Client: Which surface does this minibinder cover on its target, an ArnR1-like winged helix-turn-helix domain-containing protein from the TACK group?

Target: MINRICLPSDINLDGENMKCGITKYFALRALRNFEGGLREDAKRIIQQELERVGLIRKEESINGILHRMKEEGLVDPIYRLTDKGRALLEILPKRVSSLSIARANQRGKIVWVRTDIEEIE

Starting binder: MDKIDALLEKVNQLAEEADEKGTFDPDSIEASLREVLKAFSKEEKKKQLEIMKVALEEFYEDNPEVKKDPDSRLNVMANEEAVKQIEKIAQ

The predicted pose of the binder on its target:
């Protein structure tokens, strides 16, 4: 099994270079079955997915990611994935093993942890 | 222990030691990382480097004050030195 992280600037979707980091990847996965709602509903779903994989992100960072996803046309005004958002998700890895992530500990210091992500269905 | 777990635990250890001691030795960091990276192929080293560079960038995006916080200075410097040494070793 290739453990590929599709995080880097080498993503090309319909002639557009796309940057997809670790947090945006999980945001796309989190919203895959979201049928629309308020921004707070989308944020809650993303926060739950990040918590499941041990990736702790501040609310402000999640707000920023949602804003950028909307600007990039990956979600619509009620935060459903657009066709473009689904196309991006389709080319990203369905399973990620041995992913290294950095988060803050209780003292605000950098801590590295590993997470594994099962294939979504 | 999984080799990726070993690498991450080593980087955490080096950064914690630097923070506790108020300094670090880049040559000592390099030596420690060369030892743990012996288990990695060249391709695995490069992949791990890419992952860690992205992860660290996202940490700074999530924690924009950390690079300017004097209390975090050594922790940041040691982590950045570790990533720099991994890049050197992966060549």

Consultant: It covers strands near the target's C-terminus, along with neighbouring loops and helices, mixing hydrophobic and basic side chains. All structures and binding effects here, however plausible, are computed rather than measured. Each mutant is compared with the template, the best design so far.

Client: Binder N12 touches target V111 and W112, and A55 rests against target I101 and W112. What happens to binding in the N12T, A55E mutant?

Consultant: It is predicted to go down. T12 keeps a hydrogen bond to the W112 backbone but stops packing there. E55 reaches target I22, while binder I51 and V54 lose contacts. A charge may suit this hydrophobic spot poorly.

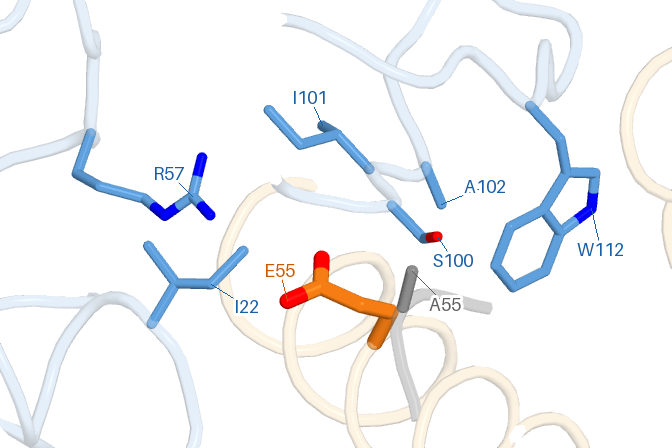
A55E beside target I22, I101 and W112, with the old side chain gray, the new one orange and target residues blue. Only one of the repeated predictions is pictured each time, with dashes for its possible hydrogen bonds; the text follows the consensus of the predictions, so the two can differ.

Client: Binder V54 touches target I22, and N63 hydrogen-bonds to target K58. With V54I and N63Y, does the binder hold on differently?

Consultant: Yes, it is predicted to hold better. I54 covers target G21 as well as I22, and Y63 lies against K58 and A104. Both larger side chains plausibly bury more surface, though neither is tested alone. This becomes the template.

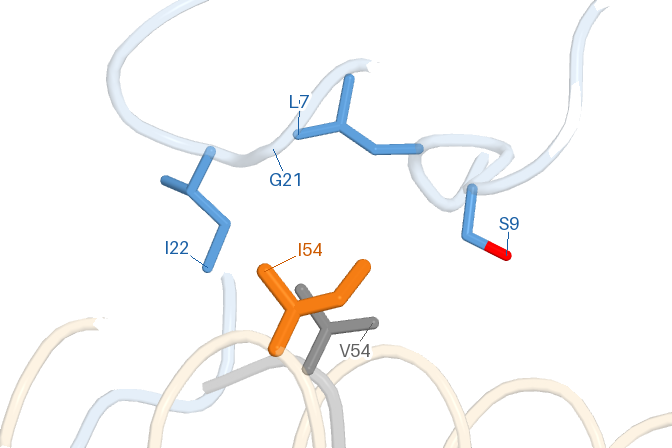
V54I near target G21 and I22.

Client: Binder V76 grazes target I110, while N79 packs against it and hydrogen-bonds to target W112. In which direction do V76T and N79H push binding?

Consultant: Downward, in the prediction. T76 still grazes I110, and H79 keeps the old contacts and adds a hydrogen bond to the I110 backbone. The contacts don't explain the decline.

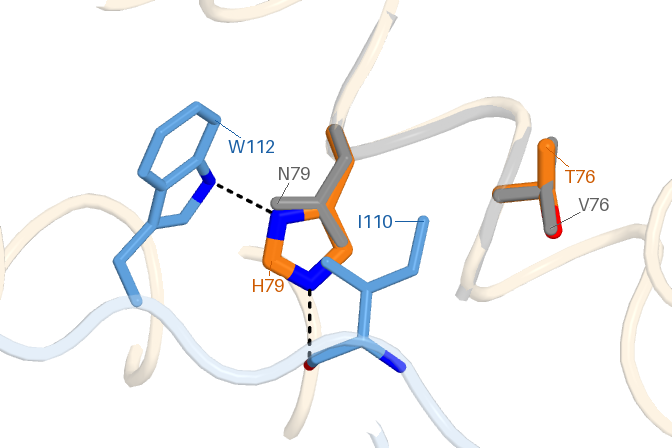
N79H and V76T beside target I110 and W112.

Client: Binder V11 touches target W112, and F59 lies across target A102, R103, A104 and I110. Should the V11F, F59Y mutant keep, gain or lose binding?

Consultant: It is expected to lose a great deal. F11 still touches W112. Y59 hydrogen-bonds to the target G108 backbone but leaves A102 and R103, so accommodating the hydroxyl may pull the ring from its seat.

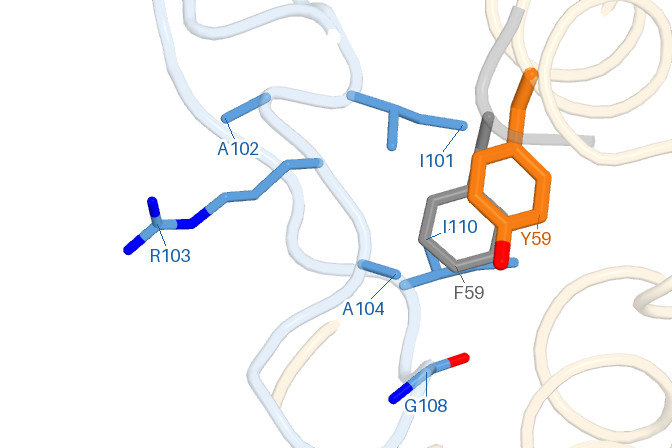
F59Y among target A102, R103, A104, G108 and I110.

Client: Binder I54 covers target G21 and I22, and Y63 meets target K58 and A104. What happens with I54E and Y63N?

Consultant: Predicted binding falls sharply. E54 loses I22, and N63 regains its hydrogen bond to K58 but gives up the ring's packing. Hydrophobic coverage seems to matter at one or both positions.

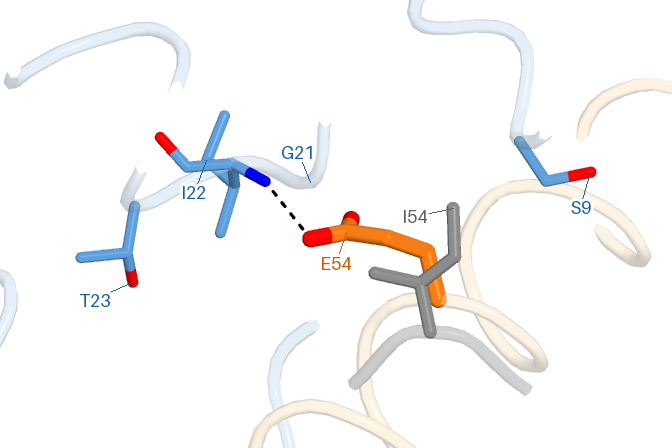
I54E near target G21 and I22.

Client: Binder D2 forms a salt bridge with target R114, and N12 hydrogen-bonds to the target W112 backbone. Do D2E and N12H change the hold?

Consultant: Yes, the modelled hold is far weaker. E2 has no stable contact despite keeping the charge, and H12 only brushes target I110 and V111. The longer acid and bulkier ring may miss the geometry those polar bonds need.

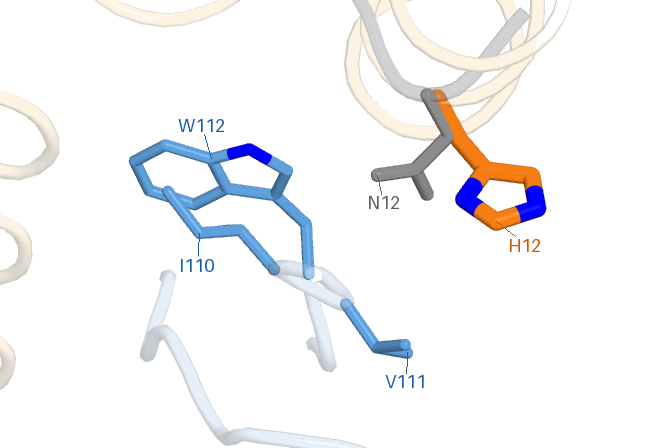
N12H beside target I110, V111 and W112.

Client: Back to binder I54, on target G21 and I22, and Y63, on target K58 and A104. Which way do I54T and Y63I push binding?

Consultant: Steeply downward, as predicted here. Neither new residue keeps a lasting contact. Threonine may be too short and polar, and isoleucine may lack the ring's reach.

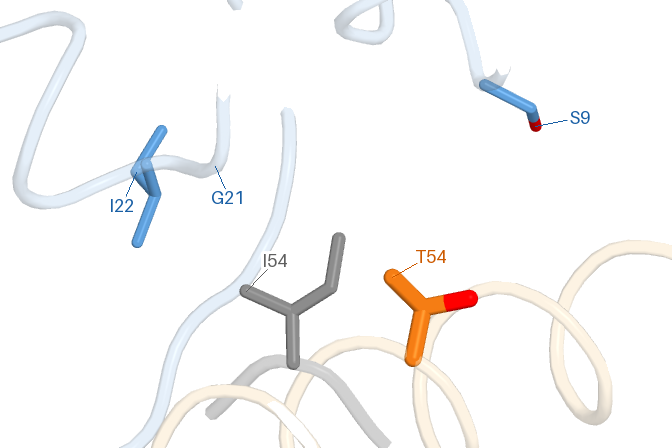
I54T near target G21 and I22.

Client: Binder A55 faces target I101 and W112. E58 hydrogen-bonds to target I22 and T23 and pairs with R57. Is binding kept, gained or lost with A55I and E58H?

Consultant: Much is expected to be lost, and no reliable bound arrangement emerges. Crowding at 55, loss of the acid's polar network, or both could be responsible.

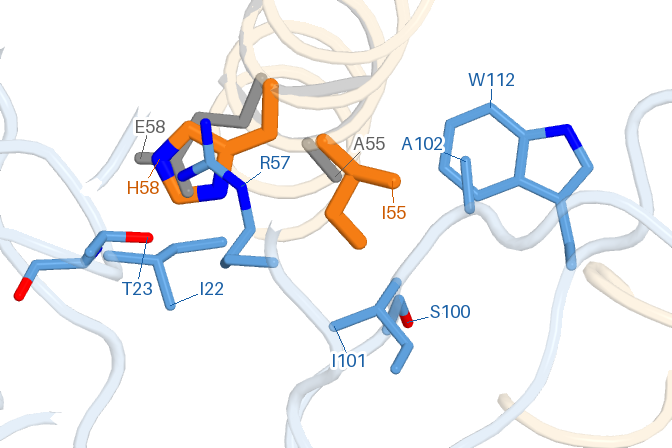
E58H and A55I laid onto the template's pose, near target I22, T23, R57, I101 and W112.

Client: Binder D19 and E61 form salt bridges with target K109 and R57, respectively. What happens in the D19A, E61P mutant?

Consultant: Predicted binding drops heavily, with the binder's placement uncertain. Both substitutions remove a charge complementary to the target, and proline may also distort the third helix.

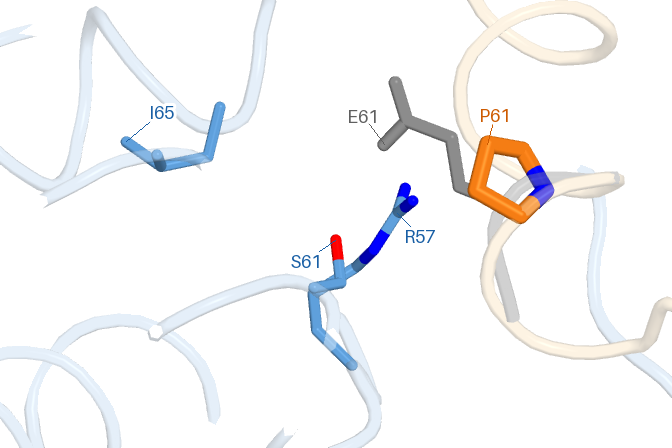
E61P near target R57, S61 and I65.

Client: Binder A55 meets target I101 and W112, and F59 spans target A102 to A104 and I110. Does swapping in A55F and F59H alter the hold?

Consultant: Yes, it is predicted to be far poorer, without a trustworthy pose. Phenylalanine may overfill alanine's space, while histidine offers a smaller, more polar ring to a largely hydrophobic patch.

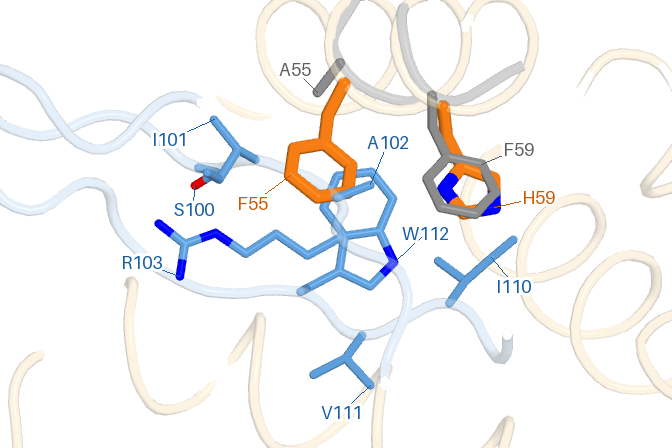
A55F and F59H laid onto the template's pose, near target I101, A102, I110 and W112.

Client: Binder N75 touches target K109 and hydrogen-bonds to the I110 backbone, while A55 sits against target I101 and W112. Where do A55E and N75R send binding?

Consultant: Far down, in the model, and the docking is unresolved. The earlier A55E mutant still docks, so arginine beside the positive K109 may add to the trouble, although the templates also differ.

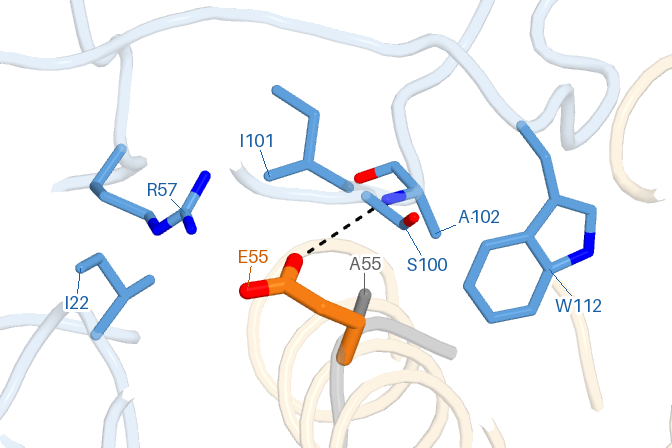
A55E near target I22, I101 and W112.

Client: Binder N12 contacts target V111 and W112, and V66 skims target G108. Should the N12D, V66Y mutant keep, gain or lose binding?

Consultant: It is expected to keep about the same binding. D12, shaped like asparagine, preserves the contacts. Y66 packs against target A104, G108 and K109, but binder E50 loses its hydrogen bonds to target S9, perhaps offsetting that. The template is unchanged.

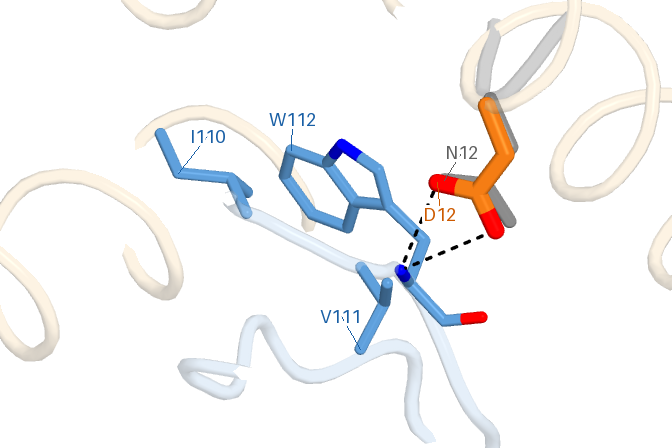
N12D beside target V111 and W112.

Client: Binder K47 touches target C6, and S72 lightly brushes target G108 and K109. What happens with K47F and S72K?

Consultant: Predicted binding goes up. F47 packs against target R4 and I5, binder E43 also reaches R4, and K72 lies along G108 and K109. Added packing at these edges may outweigh the loss of binder E50's bonds to target S9. Both substitutions enter the template.

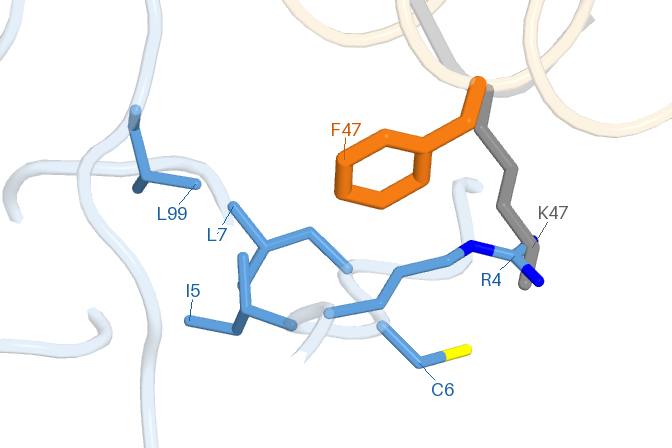
K47F near target R4, I5 and C6.

Client: Binder K46 has no lasting target contact, and V76 just grazes target I110. Do K46L and V76T change the hold?

Consultant: Yes, the computed hold is much weaker. Neither new residue engages the target, yet the binder shifts, taking F47 off target R4 and I5, and I54 off G21. The cause may be indirect, and the contacts don't reveal it.

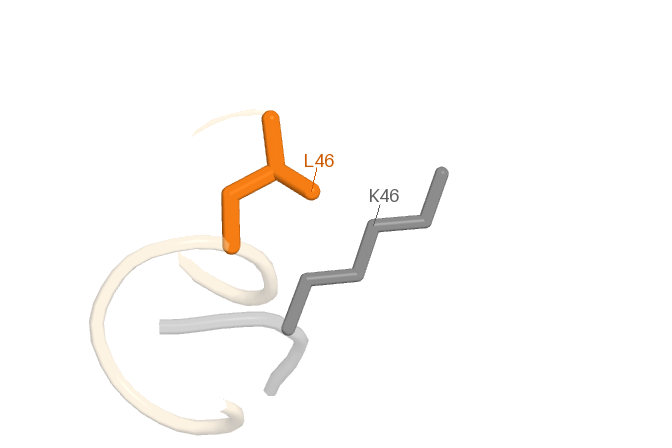
K46L, with the old binder laid onto the new pose and no target residue close enough to draw.

Client: Binder A55 rests on target I101 and W112, while A82 has no steady target contact. In which direction do A55Q and A82I push binding?

Consultant: The prediction is strongly downward. Q55 touches the same residues, I82 stays uninvolved, and binder E61 loses a hydrogen bond to target S61. That explains little, though the result fits a preference for a small residue at 55.

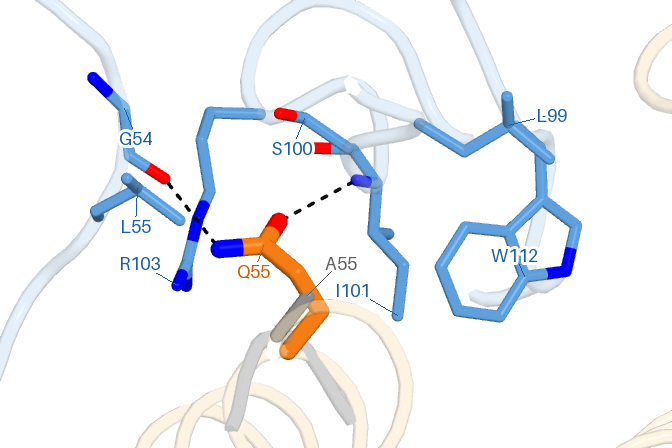
A55Q near target I101 and W112, with the old binder laid onto the new pose.

Client: Binder V11 touches target W112, and K72 lies along target G108 and K109. Is the V11F, K72Y mutant expected to keep, gain or lose binding?

Consultant: It is predicted to lose binding. Both positions keep their packing, and Y72 adds a hydrogen bond to the target R107 backbone. However, binder E43 stops packing against target R4, and F47 leaves I5. The bulkier rings may nudge that edge away.

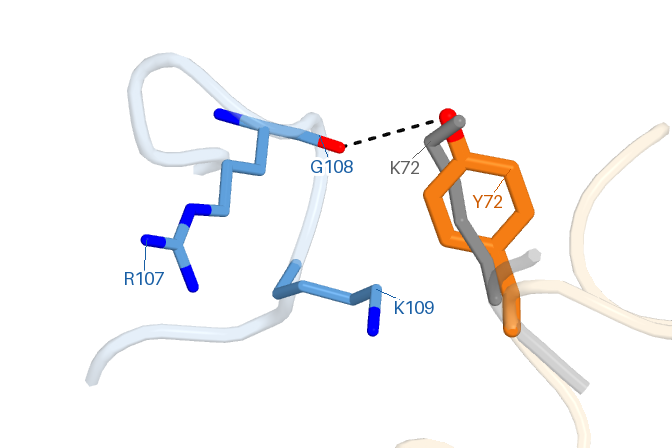
K72Y beside target R107, G108 and K109.

Client: Binder E58 bonds with target I22, T23 and R57, and V83 has only glancing contact with target W112. What happens with E58Y and V83M?

Consultant: Predicted binding falls steeply, and no dependable pose appears. Like histidine earlier, tyrosine at 58 cannot supply the negative charge that pairs with R57, although M83 may contribute too.

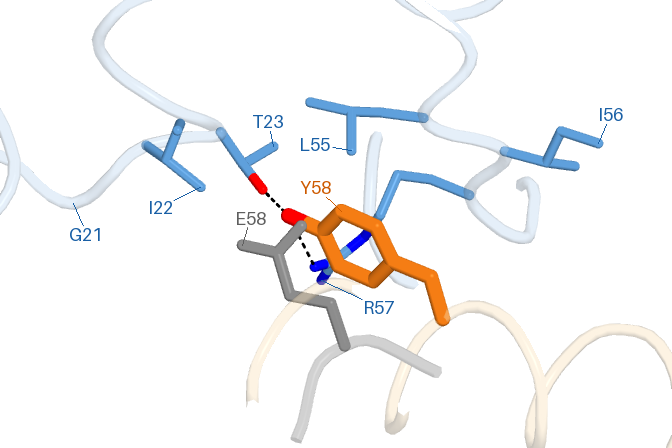
E58Y near target I22, T23 and R57.

Client: Which design comes out best overall?

Consultant: The one carrying K47F, V54I, N63Y and S72K. Its predicted binding is far better than the starting binder's, and its interface is modelled confidently.

Final binder: MDKIDALLEKVNQLAEEADEKGTFDPDSIEASLREVLKAFSKEEKKFQLEIMKIALEEFYEDYPEVKKDPDKRLNVMANEEAVKQIEKIAQ

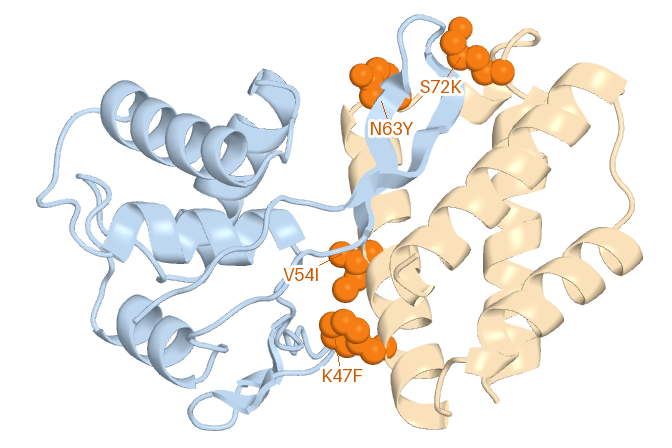
The final complex, with the target pale blue, the binder pale orange and side chains that differ from the start as orange spheres.

Client: What does this target want from a binder?

Consultant: The predictions favor a hydrophobic centre, with binder L8, V11, M52 and L56 around target W112, a small A55 against I101, and F59 across A102 to A104 and I110. Around it they favor larger packing side chains: F47, I54, Y63 and K72.

They also favor binder acids facing the target's positive charges: D2 and D5 at R114, D19 at K109, and E58, E61 and D62 at R57. Compact polar residues suit the strands, with asparagine or aspartate at binder position 12 and asparagine at 75 and 79.

Since substitutions come in pairs, individual blame remains an inference. Still, the predictions argue against enlarging binder positions 11 or 55, making 54 or 59 more polar, replacing E58 with a ring, or putting proline in the third helix.